Q: How does a nanobody grip a patch made largely of small, nonpolar side chains and exposed backbone, with charges around its rim?

A: That is the problem posed by this site on a peroxiredoxin from the TACK group. The structures and binding effects here come from computation, not experiment.

Q: These are the starting sequences, numbered sequentially rather than by an antibody scheme.

Target: MKQCEQERVAIIINSTSYDRVDYALTIASTSAALGKEVHVLFTYGAIHRLLKGKADEIGEETNPWIRETFTKQLEKGFPKISEKLINLKKFDGKIYACVAAMALHNIIKDELVDEVNNVTGIAAFLEAAEGASMTLYV

Nanobody: QVQLVESGGGLVQAGGSLRLSCAASGSLAGIDFMGWYRQAPGKERELVAAIFLKTGATYYADSVKGRFTISRDNAKNTVYLQMNSLKPEDTAVYYCAAEDLSRLRAYWGQGTQVTVSS

The predicted pose of the binder on its target:
């Protein structure tokens, strides 16, 4: 009997902007809920969204024309980035913090949210992404 | 273009030590860091230790902090991983990597087996 292979989705999040990270995590969580193997790497400025207490901040990093819209959505109880990280892990999604981004921003692992599965370089992530049916850069 | 050759793996009893070497040939221009990954059977490769070539800053996984030390010899283009107080859980193939973030490229060595017996 031939076994079905689980489809793999690899997402690299480079943007710190709330709306871009929020949408990338929606894609990630939806893909994981559909039974796909999801790998998400936070690199460059996006690493700040993995800092404890910082995931849900909306400020100067976010496009000014959409800033108020997302602030109002959060006030209405829409899921926030921190909750989407938890959800992604609940569906067995893998969250990676880029070691180079951590070094660039002087961040240590103890400062990162518990949802982070691994601290890694791009070498291991690119290996995981090579077999992916979908690779996204945000 | 970078080529990496690892050496120094082997069989060791728990509590013992090993020193891994990774000799780089070719230009390291553009390489941001070099590091050691490991992969146990059925598991994903995990980053164990890294050294950033420009600053000398280091990173260690929590599972190896205080036991492993990464260092380099710029004159020989070689990176070392000193592994002390080895545990059976450290058993894996250890891979050296050199990573170029601007080109999204990585170079791997062939891997060297480390086996820690009880």
């Amino acid at each position: 009997m031939k076994q079905c292979e689980q489809e793999r989705v690899a997402i690299i999040i480079n943007s710190t902007s709330y709306d871009r990270v929020d949408y990338a995590l929606t894609i990630a969580s939806t893909s994981a809920a559909l039974g796909k193997e999801v790998h998400v790497l936070f690199t460059y400025g996006a690493i700040h969204r993995l800092l404890k207490g910082k995931a849900d901040e909306i400020g100067e990093e976010t496009n000014p024309w959409i800033r108020e819209t997302f602030t109002k959505q959060l006030e209405k109880g829409f899921p926030k980035i921190s909750e989407k990280l938890i959800n992604l892990k609940k569906f067995d999604g893998k969250i990676y913090a880029c070691v180079a981004a951590m070094a660039l921003h002087n961040i240590i692992k103890d400062e990162l949210v518990d949802e982070v599965n691994n601290v890694t370089g791009i070498a291991a992530f690119l290996e995981a992404a090579e077999g992916a049916s979908m690779t996204l850069y945000v | 273009q970078v080529q990496l050759v690892e050496s120094g793996g082997g069989l060791v009893q728990a509590g013992g030590s090993l020193r891994l070497s990774c000799a780089a040939s070719g230009s390291l221009a553009g390489i941001d860091f070099m590091g050691w990954y490991r992969q146990a059977p059925g598991k994903e490769r995990e980053l164990v230790a890294a050294i950033f070539l420009k600053t000398g800053a280091t990173y260690y996984a929590d599972s190896v902090k205080g036991r492993f030390t990464i260092s380099r010899d710029n004159a020989k283009n070689t990176v070392y991983l000193q592994m002390n107080s080895l545990k059976p859980e450290d058993t894996a193939v250890y891979y050296c990597a050199a990573e170029d973030l601007s080109r999204l490229r990585a170079y791997w060595g062939q891997g060297t087996q480390v086996t820690v017996s009880s």

Do the binder edits Tyr59Met and Arg105Ala favour binding or disfavour it?

A: They strongly disfavour it in the prediction, and the starting design remains the working design. In CDR2, Tyr59 rests against target Val99 and Val119, while Arg105 in CDR3 only grazes target Ile122. The variant has no reliable pose. Losing the ring is the likelier cause, though neither edit is tested alone.

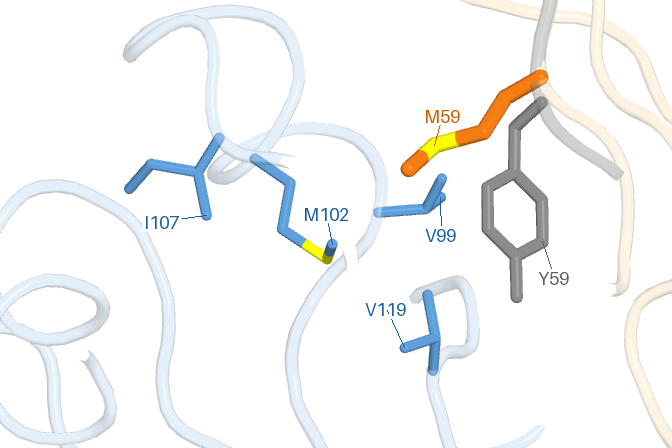
Tyr59Met near target Val99 and Val119, with the old side chain gray, the new orange and the target's residues blue. In every panel, a dashed line is a polar contact in that particular model; the text follows the consensus of the predictions, so the two can differ.

Q: Would Ala57Tyr with Leu104Phe disrupt binding?

A: No, predicted binding improves, and both edits carry forward. Ala57 in CDR2 makes no lasting contact, whereas tyrosine reaches target Met102 and Ala103 and hydrogen-bonds to the backbone of Ile107. In CDR3, Leu104 brushes target Ile122 and Leu126, and Phe104 finds no steady partner. That suggests the gain comes from tyrosine, which offers both a nonpolar face and a hydroxyl.

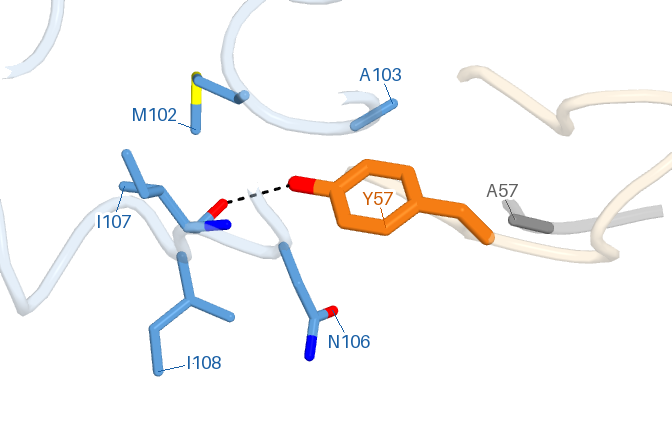
Ala57Tyr beside target Met102, Ala103 and Ile107.

Q: What verdict would you give Tyr57Lys, Leu101Gly and Phe104Leu?

A: Unfavourable; modelled binding goes down. Lys57 touches target Ala103 and hydrogen-bonds to its backbone and to Asn106, but gives up Met102 and Ile107. Gly101 in CDR3 loses leucine's contact with target Ala100. Leu104 settles against target Ile122 and Leu126, apparently without making up the difference.

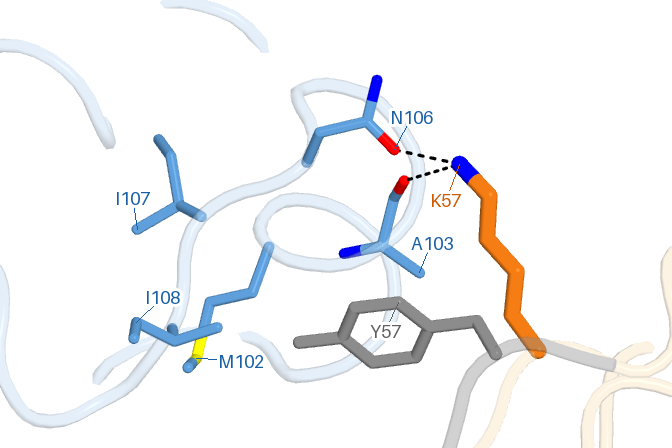
Tyr57Lys near target Met102, Ala103, Asn106 and Ile107.

Q: Where does Ala106Arg stand relative to the working design?

A: Far behind, as computed. Ala106 in CDR3 just reaches target Ala123. Arginine presses against that residue but gains no salt bridge, so its long, charged side chain may be a poor fit there.

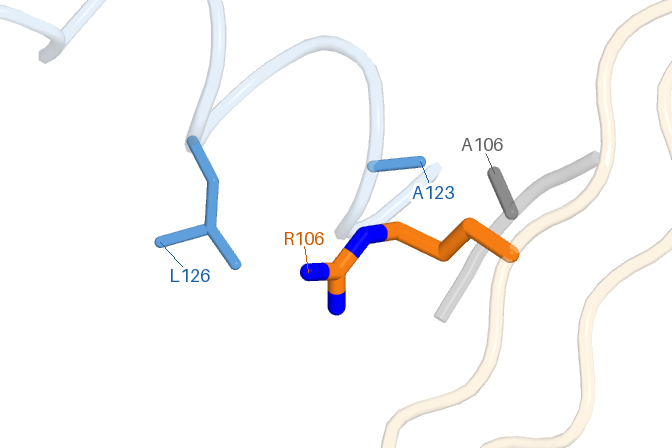
Ala106Arg near target Ala123 and Leu126.

Q: How does Ala106Leu look for binding?

A: Poor; predicted binding deteriorates, though less than with arginine. Leucine also firms up the contact with target Ala123 and reaches nothing else. Extra nonpolar bulk alone seems insufficient.

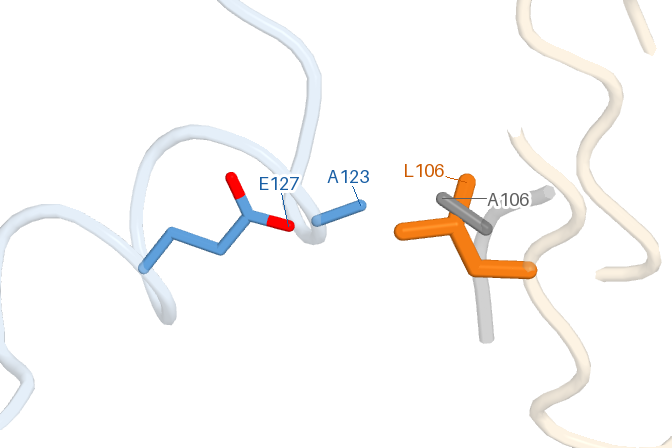
Ala106Leu near target Ala123 and Glu127.

Q: After Phe33Ala, Phe52Gln and Glu99Leu, does the nanobody bind more or less avidly?

A: Far less avidly, the model suggests. Phe33 in CDR1 and Phe52 in CDR2 both cover target Val99, and Phe52 also covers Ala100 and Ala103. Glu99 in CDR3 skims target Gly121 through Ala123. The variant finds no dependable pose, plausibly because two rings leave the same nonpolar patch.

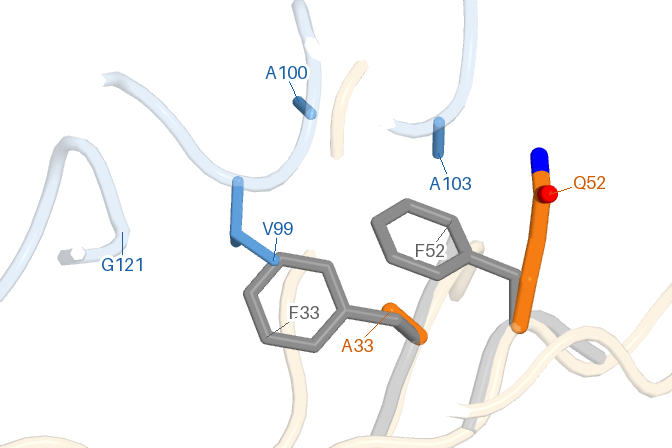
Phe52Gln and Phe33Ala near target Val99, Ala100 and Ala103, with the variant laid onto the earlier design's pose.

Q: Do Phe33Trp, Tyr57Gly and Leu101Phe favour binding?

A: They are predicted to disfavour it heavily. Trp33 keeps the contact with target Val99, and Phe101 extends from target Ala100 to Tyr44 and Cys98. Gly57, however, loses all of tyrosine's contacts, which may outweigh those additions.

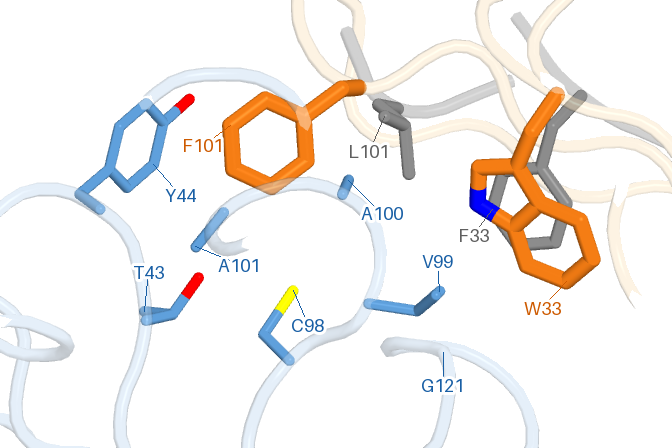
Leu101Phe and Phe33Trp near target Tyr44, Cys98, Val99 and Ala100.

Q: Would Phe33Trp alone disrupt binding?

A: No, it enhances modelled binding and joins the working design. The larger ring still lies on target Val99. Binder Glu99 gains contact with target Gly121 and a hydrogen bond to the Ala123 backbone, while Leu101 eases off target Ala100. Tryptophan may seat the neighbouring loop better, and the previous round's loss now points to the other two edits.

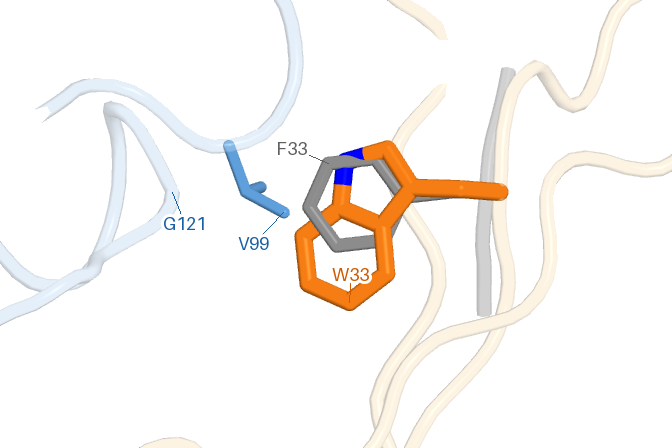
Phe33Trp beside target Val99 and Gly121.

Q: What is the verdict on Leu101Thr, Arg105Lys and Ala106Ile?

A: Favourable; computed binding goes up, and all three are kept. Thr101, like leucine, only grazes the target, and Lys105 brushes target Ala123 where arginine has no steady contact. Ile106 spans target Ala123, Ala124 and Glu127, while framework Tyr37 gains a hydrogen bond to target Thr120. Branching close to the backbone may fit this helix better than leucine's shape, but the edits share the credit.

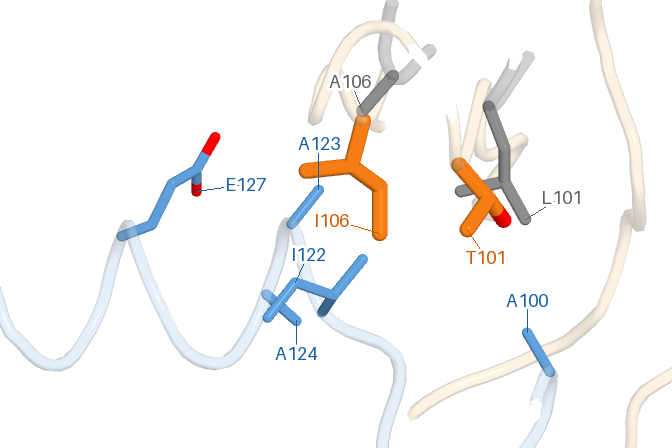
Ala106Ile and Leu101Thr near target Ala100, Ala123, Ala124 and Glu127.

Q: Where does a variant with Tyr57Thr and Phe104Asp stand?

A: Far behind the working design in the prediction. Threonine retains just a trace of tyrosine's contact with target Ala103. Phe104, by now lying against target Ile122 and Leu126, becomes an aspartate that merely skims Ala123. A short, charged group presumably suits that greasy surface poorly.

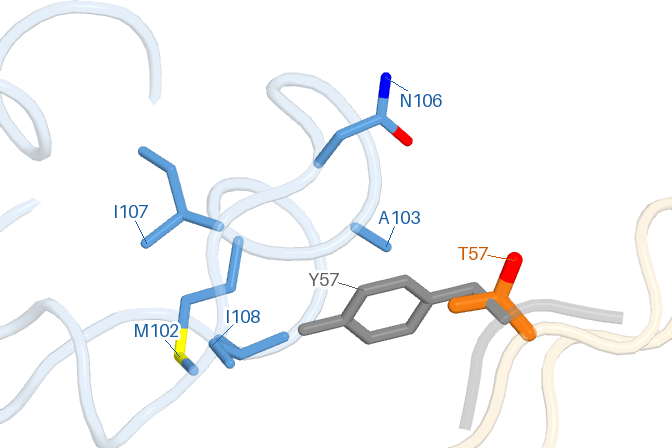
Tyr57Thr near target Met102, Ala103 and Ile107.

Q: How do Tyr57Leu and Ile106His look?

A: Very poor; expected binding falls steeply. Leu57 keeps target Ala103 but loses Met102 and has no hydroxyl for the Ile107 backbone. His106 holds only target Ala123, and binder Phe104 loses its packing too.

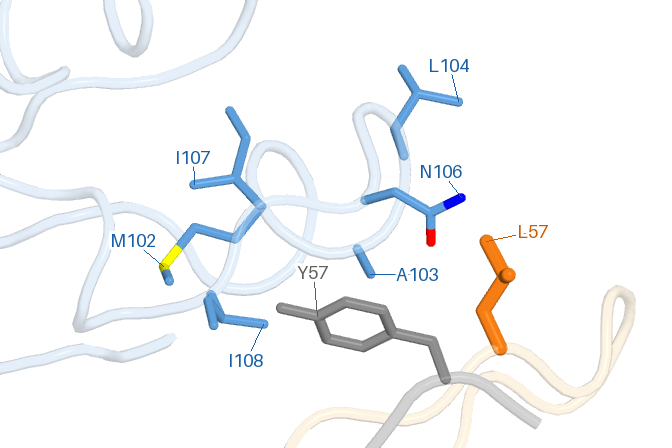
Tyr57Leu near target Met102, Ala103 and Ile107.

Q: After Trp33Tyr and Tyr57Ala, is binding more or less avid?

A: Much less avid, by prediction. Tyr33 keeps target Val99 and adds Ala100, but Ala57 trades tyrosine's contacts for a faint touch on target Ile108. Binder Tyr37 also loses its hydrogen bond to target Thr120.

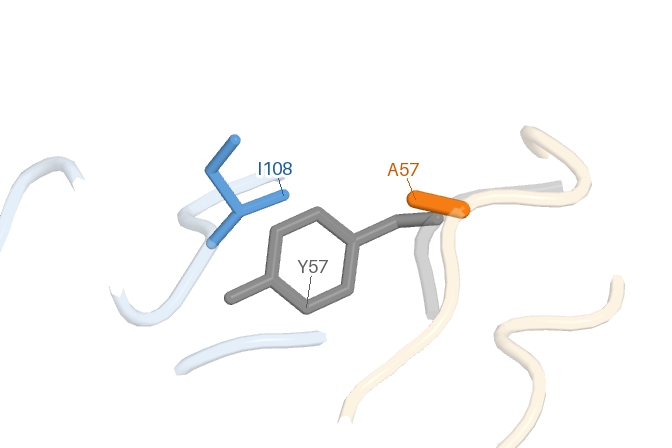
Tyr57Ala near target Ile108, with the old binder laid onto the new pose.

Q: Does Tyr59Trp favour binding or disfavour it?

A: It sharply disfavours it in the model. Both rings contact target Val99, Met102 and Val119, and the only loss is binder Ile106's contact with target Glu127. The contacts do not explain so large a drop.

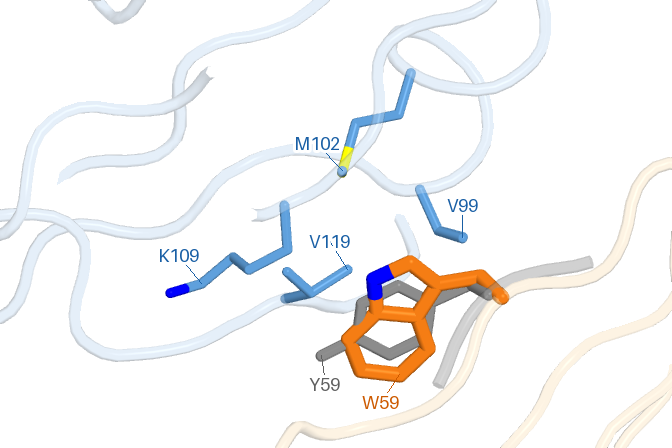
Tyr59Trp beside target Val99, Met102 and Val119.

Q: Would Phe52Tyr, Tyr57Leu and Glu99Asp disrupt binding?

A: Yes, predicted binding is severely disrupted, and no trustworthy pose emerges. The edits add a hydroxyl at a nonpolar contact, remove the ring at 57, and shorten the glutamate that hydrogen-bonds to the backbone of target Ile122 and Ala123. Any of these could contribute.

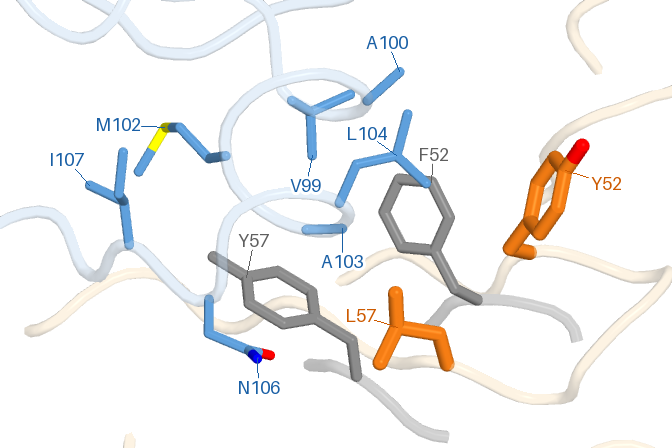
Tyr57Leu and Phe52Tyr near target Val99, Ala100, Met102 and Ala103.

Q: What verdict would you give Phe52Met, Tyr59Phe and Ile106Asn?

A: Unfavourable; modelled binding goes down. Phe59 preserves tyrosine's packing, but Met52 loses target Ala100, and Asn106 loses target Ala124 and Glu127. Reduced coverage is a plausible cause.

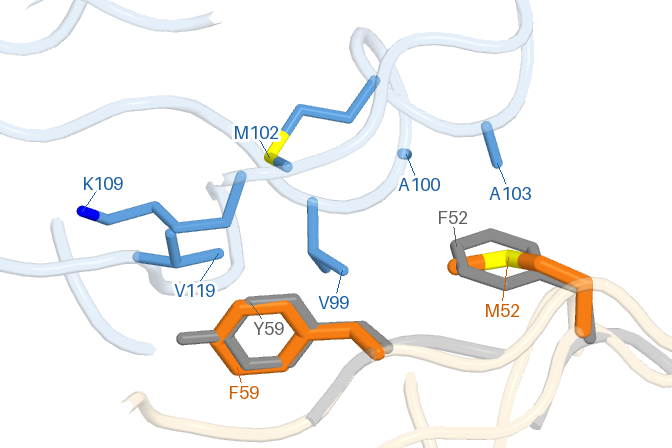
Tyr59Phe and Phe52Met near target Val99, Ala100, Met102 and Val119.

Q: Which design is best overall?

A: The working design carrying Phe33Trp, Ala57Tyr, Leu101Thr, Leu104Phe, Arg105Lys and Ala106Ile. It is predicted to bind far better than the start, with a confidently modelled interface.

Final sequence: QVQLVESGGGLVQAGGSLRLSCAASGSLAGIDWMGWYRQAPGKERELVAAIFLKTGYTYYADSVKGRFTISRDNAKNTVYLQMNSLKPEDTAVYYCAAEDTSRFKIYWGQGTQVTVSS

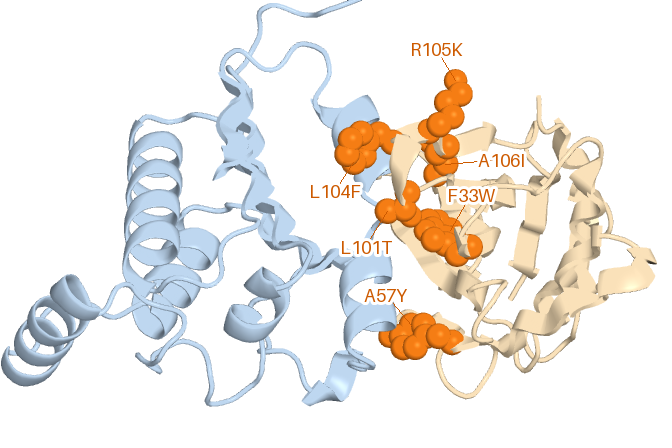
The final complex, with the target pale blue, the binder pale orange and side chains that differ from the start as orange spheres.

Q: What does this target want from a binder?

A: The predictions favour aromatic cover over target Val99 through Ala103, supplied by binder Trp33, Phe52, Tyr57 and Tyr59. Tyr57 also bonds to the target backbone, and every variant replacing it fares worse, though always alongside other edits. Along target Ile122 through Glu127, the favoured design uses Glu99 for backbone hydrogen bonds and Phe104 and Ile106 for nonpolar packing. From the framework, Tyr37 and Trp108 add hydrogen bonds, Leu47 adds packing, and Asp62 and Lys65 form salt bridges with target Lys109 and Asp110.

The predictions argue against stripping out those rings, enlarging Tyr59 to tryptophan, or putting arginine or leucine at binder position 106. Shape appears to matter more than added bulk.